The target is a GST N-terminal domain-containing protein from Burkholderia sp. lig30, possibly a single domain of it, and the binder is a nanobody.

Target sequence: MLIKALRVGLGQLILLSDAVSRPRPQRRGAQGQANVEKEAARLSLYQFHSCPFCVKTRRALHRLNVPMTLHDAKNDPIARDRLLAGGGKIKVPCLHIQEEGQSRWLYESNAIIAYLEQRFAGIA

Starting nanobody: QVQLQESGGGLVQAGGSLRLSCAVSGITISRYDMYWYRQAPGKQRELVAIIWVGGNTFYADSAKGRFTISRDNTKNTVYLQMDNLKPEDTAVYYCNAPTGRGDYWGQGTQVTVSS

In silico complex, binder last:
Amino acid sequence: MLIKALRVGLGQLILLSDAVSRPRPQRRGAQGQANVEKEAARLSLYQFHSCPFCVKTRRALHRLNVPMTLHDAKNDPIARDRLLAGGGKIKVPCLHIQEEGQSRWLYESNAIIAYLEQRFAGIA
Amino acid sequence: QVQLQESGGGLVQAGGSLRLSCAVSGITISRYDMYWYRQAPGKQRELVAIIWVGGNTFYADSAKGRFTISRDNTKNTVYLQMDNLKPEDTAVYYCNAPTGRGDYWGQGTQVTVSS
């Protein structure tokens, strides 16, 4: 009871903090942004809305100006089943990567952010 | 635009076989994980099988050893071969393609297994 109330309150505080402090998104030429969107079509993020690590990851997506489908692994049993079957555990955030020749499930917010930086930060 | 269309459902006696097809347009299926789900009356939609990019497969416990997922990239079509069918396999079967631009579903095909 008290522990759940504390977690809900911390989640709301994190969402409020994110809302007022979001970084400015990267701007690209029209072709550069079209290339980002094409690449991002093979990616999606499994996440909980108020999880701090998920907020951190979404902030990175916003800053990099990468559109991405977000799957609600907390409340959507289809998303949760996919995450378990593909990734092996129900842990978020998890980036689903559909590349040529393989399907990858990348856990840990820092690893996900590093991947996103490597793939998208240099596109102009 | 992405469209998925299932076919091959029908009425079959227990112990029988069916092959479901999912014809896909608007995406190249070799680039995406492809899924089969099913939903029995009054139950939640449940995962049946996955074929991942690269060709590895996954089966739910209820499907292992009886169902085989495959795809034909030249026809852009996903299949579900269902053998030794049981009455509890009765459901609407759905093809699914989760992508970064959307989570696409077919309209479903009814499979009814009579005893």

The site spans helical residues of the target, including Ala41, Arg42, Ile78 and Arg82, strand residues such as Tyr46, His71, His96 and Gln98, and the loop residues Thr69 and Gly101. Numbering is sequential along each chain, not by an antibody scheme. Every structure and effect on binding described here comes from computation rather than experiment. Each candidate is made from, and compared with, the working design, the best so far.

## Candidate 1: CDR1 and CDR2

With p.Tyr35Phe + p.Gly54Asn, predicted binding is weaker. The binder's Phe35 rests against target Arg82 as the tyrosine does, while Asn54, like the glycine, only grazes target Gly101. These contacts offer no explanation, and the pair alone cannot show which substitution is responsible.

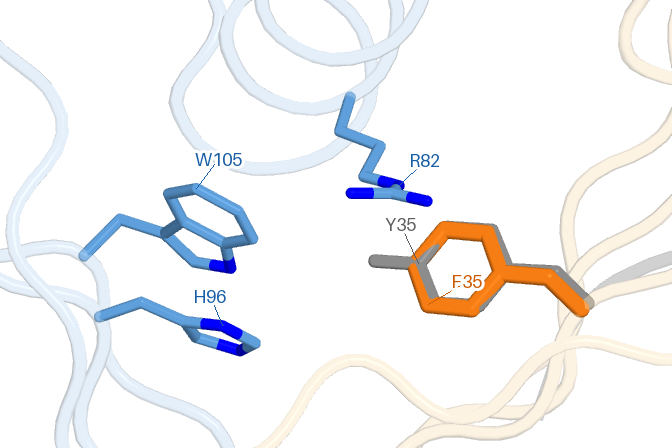
The p.Tyr35Phe substitution near target Arg82, His96 and Trp105, with the old side chain gray, the new one orange and target residues blue. Each close-up shows one of several predicted models, with close polar atoms joined by dashes; only those that persist from model to model count as bonds in the text.

## Candidate 2: position 54

On its own, p.Gly54Asn also weakens the modelled interaction. The CDR2 asparagine brushes target Gly101 and Gln102 without forming a hydrogen bond. Glycine may allow a backbone shape that suits this loop, and its loss could account for the previous result too.

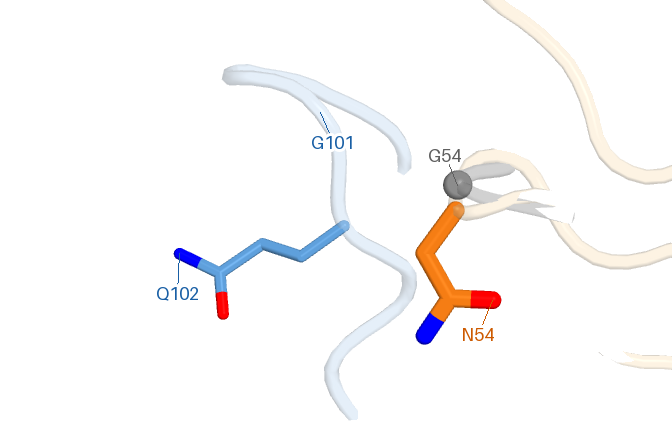
The p.Gly54Asn substitution beside target Gly101 and Gln102.

## Candidate 3: position 58

Computed binding is essentially unchanged by p.Phe58Tyr. Either ring at this CDR2 position lies against target Ala85, whose methyl group has nothing to offer the added hydroxyl. The working design keeps phenylalanine.

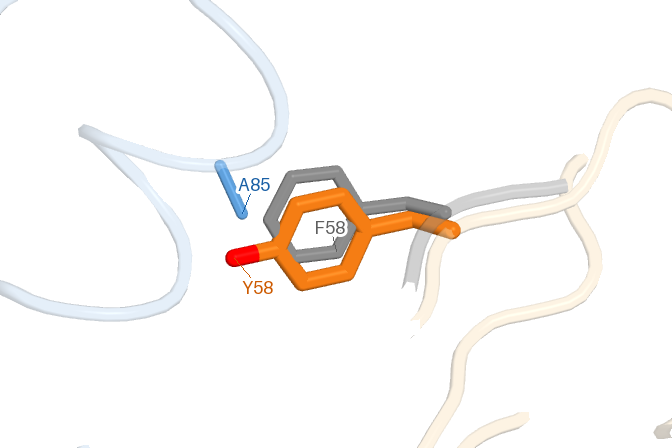
The p.Phe58Tyr substitution beside target Ala85.

## Candidate 4: position 32

The p.Tyr32Phe substitution leaves predicted binding about level. Both CDR1 side chains sit against target Arg42 and Gln98, suggesting that the ring supplies the contact and the hydroxyl is dispensable. Tyrosine stays in place.

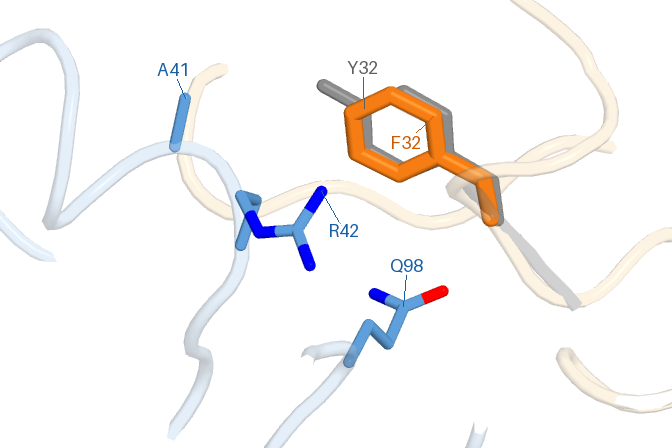
The p.Tyr32Phe substitution with target Ala41, Arg42 and Gln98.

## Candidate 5: positions 33 and 54

For p.Asp33Gln + p.Gly54Trp, computed binding goes down sharply, and the complex can no longer be placed reliably. In the working design, CDR1 Asp33 hydrogen-bonds to target His96 and Ser103 and has a backbone hydrogen bond with target Gln98. Disturbing these bonds could be costly, as could a bulky indole in place of CDR2 Gly54, but the effects cannot be separated.

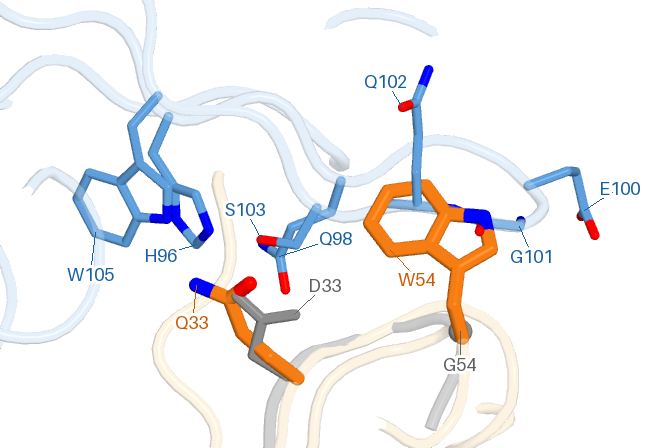
The p.Asp33Gln + p.Gly54Trp variant laid onto the working design's pose, near target His96, Gln98, Gly101 and Ser103.

## Candidate 6: position 98

The modelled interaction gets stronger with p.Pro98Glu. The CDR3 proline leans on target Arg82 and makes a backbone hydrogen bond with target Gln98. Glutamate keeps both, adds a salt bridge to Arg82, lies against target Tyr46, and hydrogen-bonds to target Ser44, Tyr46, His71 and His96.

A carboxylate appears well matched to this cluster of hydrogen-bond donors beside a positive charge. Although the binder's Tyr32 loses touch with target Gln98, this becomes the working design.

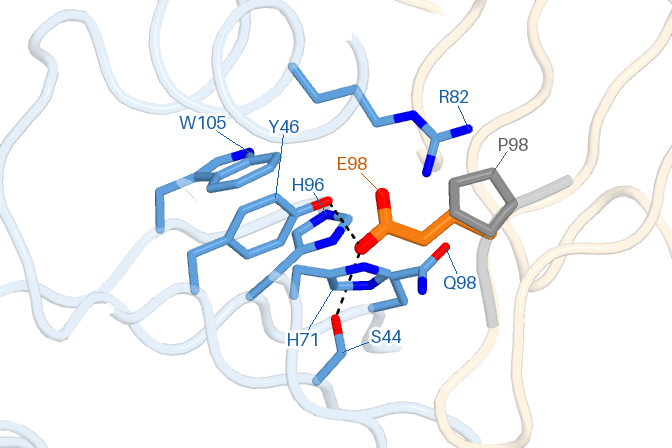
The p.Pro98Glu substitution among target Ser44, Tyr46, His71, Arg82 and His96.

## Candidate 7: position 96

Predicted binding is weaker after p.Asn96Tyr. This CDR3 residue still hydrogen-bonds to target Arg82 and now also presses against it. However, the binder's Asp103 loses its salt bridge to that arginine, and its Glu98 trades a hydrogen bond with target His71 for simple contact. The ring probably crowds the polar network around Arg82.

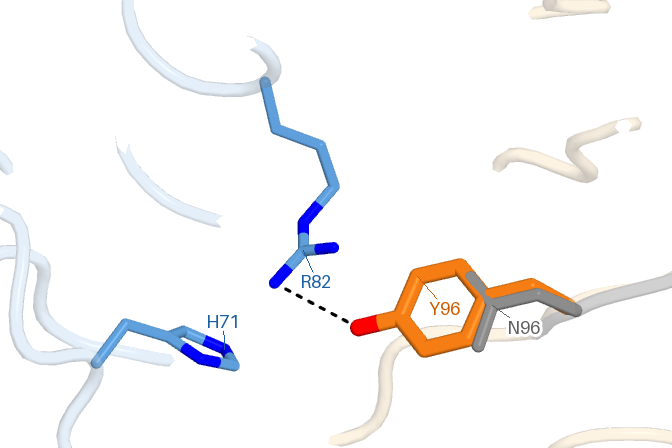
The p.Asn96Tyr substitution near target His71 and Arg82.

## Candidate 8: side-chain length at position 98

With p.Glu98Asp, the modelled interaction gets much weaker. Aspartate retains the salt bridge to target Arg82, the hydrogen bond to His71 and the backbone bond with Gln98, but loses the hydrogen bonds to target Ser44, Tyr46 and His96. The charge is the same and the side chain one methylene shorter, so reach is the likely difference.

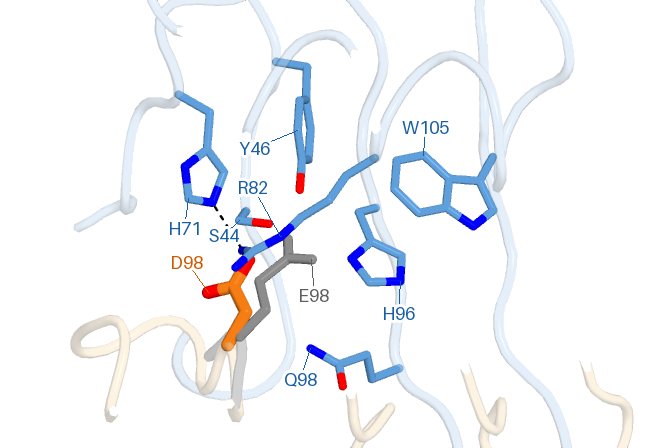
The p.Glu98Asp substitution among target Ser44, Tyr46, His71, Arg82 and His96.

## Candidate 9: position 33

Computed binding goes down steeply with p.Asp33Trp, and no dependable binding arrangement emerges. The binder's aspartate nestles against target His96 and Gln98 while hydrogen-bonding to His96 and Ser103. Tryptophan is far larger and cannot accept hydrogen bonds as a carboxylate does. A need for a compact acceptor would fit both this result and the earlier glutamine variant.

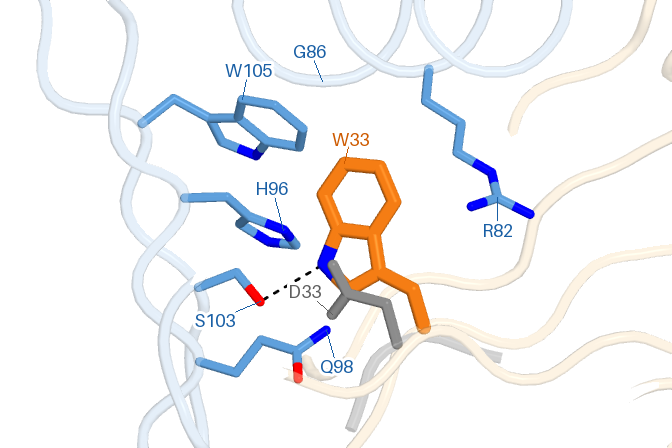
The p.Asp33Trp substitution with target His96, Gln98, Ser103 and Trp105.

## Candidate 10: position 35

The p.Tyr35Asn substitution makes predicted binding stronger. Where the CDR1 tyrosine rests on target Arg82, asparagine hardly reaches it. The binder's framework Tyr37 exchanges its hydrogen bond to Arg82 for one to the backbone of target Ile78. Meanwhile, binder Leu47 meets target Asp81, and binder Glu98 settles against target His71.

Removing the ring may let neighbouring residues fit more closely. Asn35 joins Glu98 in the working design.

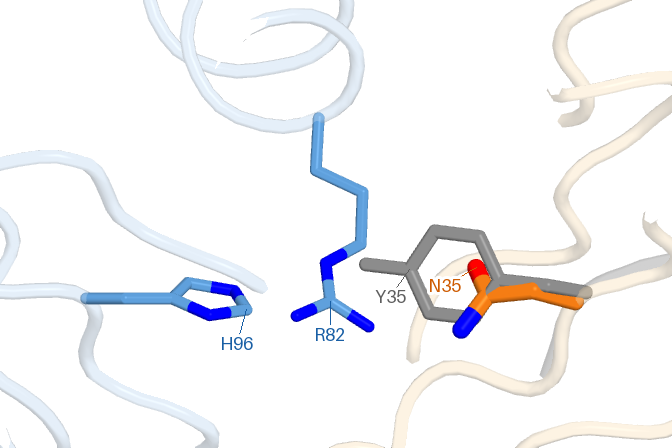
The p.Tyr35Asn substitution near target Arg82 and His96.

## Candidate 11: positions 32 and 53

Computed binding goes up with p.Tyr32Trp + p.Val53Ile. Trp32 in CDR1 offers a broader ring to target Arg42 and Gln98. Ile53 in CDR2 keeps valine's contacts with target Gly101 and Gln102 and extends to Gln98. Backbone hydrogen bonds appear between binder Arg31 and target Arg42 and between binder Leu47 and target Asp81. Binder Tyr37 regains its bond to target Arg82, while binder Gly100 loses its backbone-to-backbone bond with target Thr69.

Fuller packing around Gln98 is a plausible cause, though neither substitution can be credited alone. Both enter the working design.

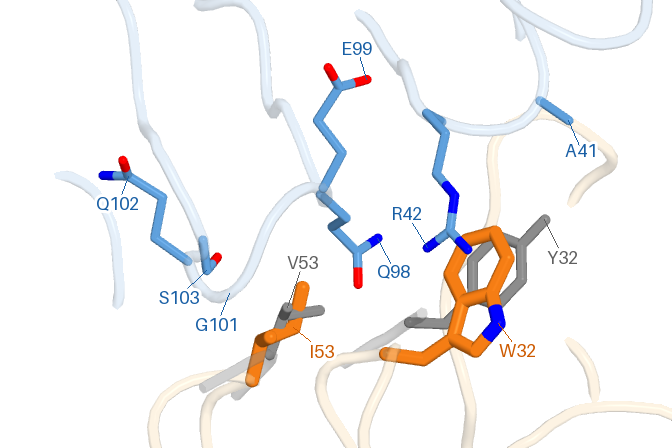
The p.Tyr32Trp + p.Val53Ile substitutions with target Arg42, Gln98, Gly101 and Gln102.

## Candidate 12: positions 96 and 100

Predicted binding is far weaker for p.Asn96Ser + p.Gly100Thr, both in CDR3. Ser96 preserves the hydrogen bond to target Arg82. Thr100 adds contact with target Ala41, Arg42 and Leu43, but a side-chain hydrogen bond replaces glycine's backbone-to-backbone bond with Ala41. The binder's framework Tyr37, Gln44 and Arg45 also lose interactions with target Pro77 and Ile78. The nanobody may be shifting on the site, and either substitution could contribute.

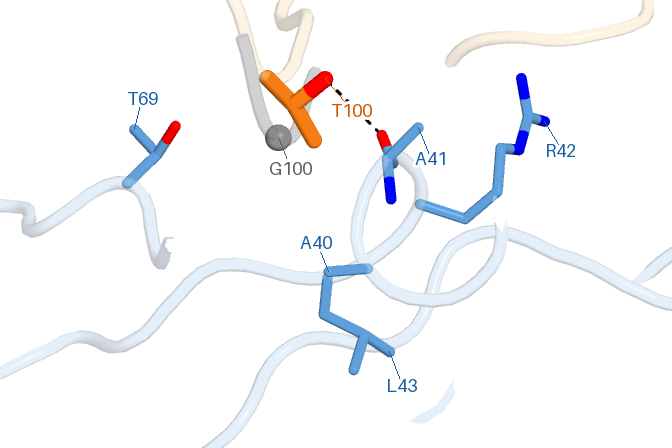
The p.Gly100Thr substitution with target Ala41, Arg42, Leu43 and Thr69.

## Candidate 13: proline at position 53

The p.Ile53Pro substitution weakens the modelled interaction. Proline keeps target Gly101 and Gln102 as partners but swaps Gln98 for Ser103, and binder Gly54 gains a backbone bond with Gly101. In CDR1, Arg31 and Trp32 lose interactions with target Arg42, and Asp33 no longer nestles against target Gln98. The rigid ring may reshape CDR2 at its neighbour's expense.

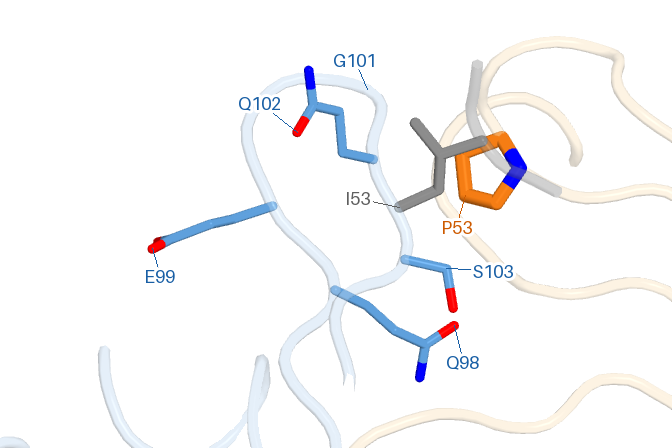
The p.Ile53Pro substitution near target Gln98, Gly101, Gln102 and Ser103.

## Candidate 14: histidine at position 53

With p.Ile53His, computed binding goes down a long way. Histidine keeps isoleucine's partners, adds target Ser103 and hydrogen-bonds to the backbone of target Gln102. Farther off, hydrogen bonds from binder Tyr37 to target Arg82 and from binder Leu47 to target Asp81 disappear, and binder Glu98 sits less snugly against target His71. The local contacts do not explain the drop, though the ring may displace the rest of the interface.

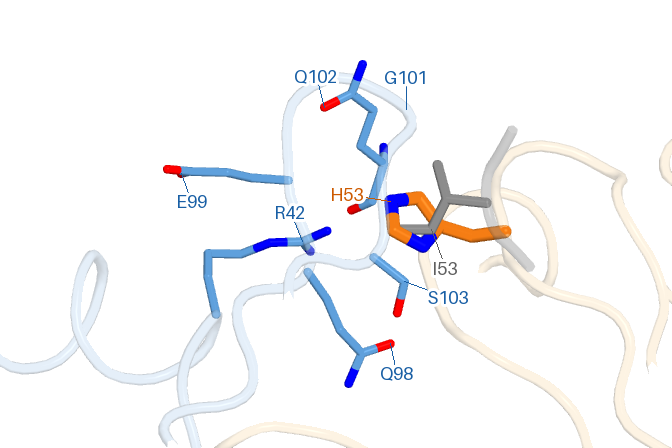
The p.Ile53His substitution near target Gln98, Gly101, Gln102 and Ser103.

## Candidate 15: positions 98 and 101

The modelled interaction gets weaker with p.Glu98Asp + p.Arg101Lys in CDR3. Asp98 keeps the salt bridge to target Arg82 but loses the hydrogen bonds to target Ser44, Tyr46, His71 and His96. Lys101 touches target Ala41 just as arginine does. In the framework, Tyr37 loses its bonds to target Ile78 and Arg82, and Gln44 leaves target Pro77. The shortened acid is the likelier cause, given candidate 8, while lysine's own effect is unresolved.

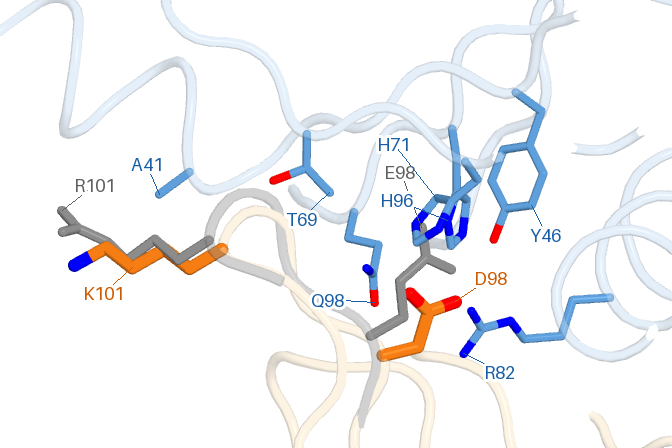
The p.Glu98Asp + p.Arg101Lys substitutions with target Ala41, Tyr46, His71, Arg82 and His96.

## Candidate 16: position 50

Predicted binding is weaker with p.Ile50Leu. At this CDR2 position, isoleucine only skims target Ala85, and leucine only skims target Arg82. Such marginal contacts leave the result unexplained, and the working design keeps isoleucine.

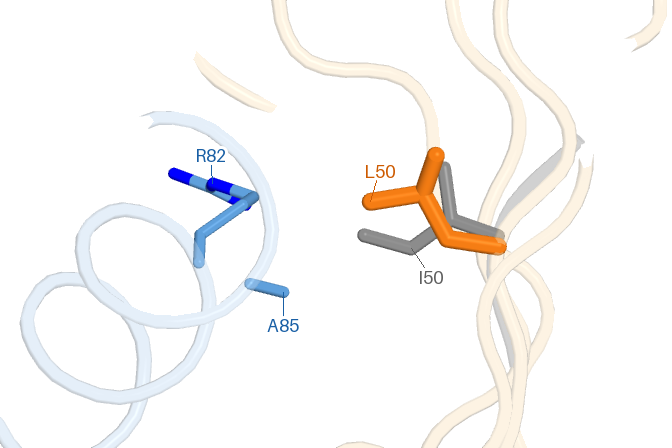
The p.Ile50Leu substitution near target Arg82 and Ala85.

## The final design

The best design overall is candidate 11, which carries p.Tyr32Trp + p.Tyr35Asn + p.Val53Ile + p.Pro98Glu. Its predicted binding is much stronger than the starting nanobody's, and its interface is modelled with confidence.

Final sequence: QVQLQESGGGLVQAGGSLRLSCAVSGITISRWDMNWYRQAPGKQRELVAIIWIGGNTFYADSAKGRFTISRDNTKNTVYLQMDNLKPEDTAVYYCNAETGRGDYWGQGTQVTVSS

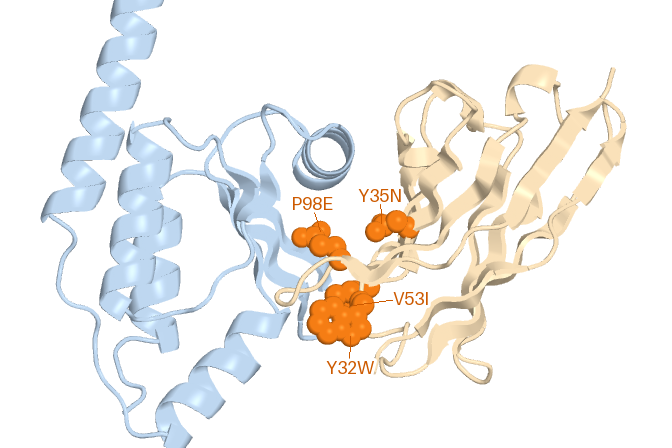
The whole final complex, with the target pale blue, the binder pale orange and the side chains that differ from the start as orange spheres.

## What the target asks of a binder

Above all, the predictions favor well-placed carboxylates. Glutamate at binder position 98 is long enough to join target Arg82 to Ser44, Tyr46, His71 and His96, and aspartate at position 33 engages target His96 and Ser103. The binder's Tyr37, Asn96 and Asp103 complete the polar network around Arg82, beside which position 35 does better with asparagine than with tyrosine.

Around this core, the models favor an aromatic ring at binder position 32 against target Arg42 and a branched aliphatic residue at 53, with tryptophan and isoleucine the best pairing tried. Phenylalanine and tyrosine serve about equally at 58. Framework contacts with target Pro77, Ile78 and Asp81 are worth preserving, as are the binder's Ile50, Gly54 and, less certainly, Gly100.

The predictions argue against shortening the acid at binder position 98, putting bulky rings at 33 or 96, and using proline or histidine at 53. Extra local contact is a poor bargain in these models when established hydrogen bonds or salt bridges are lost elsewhere.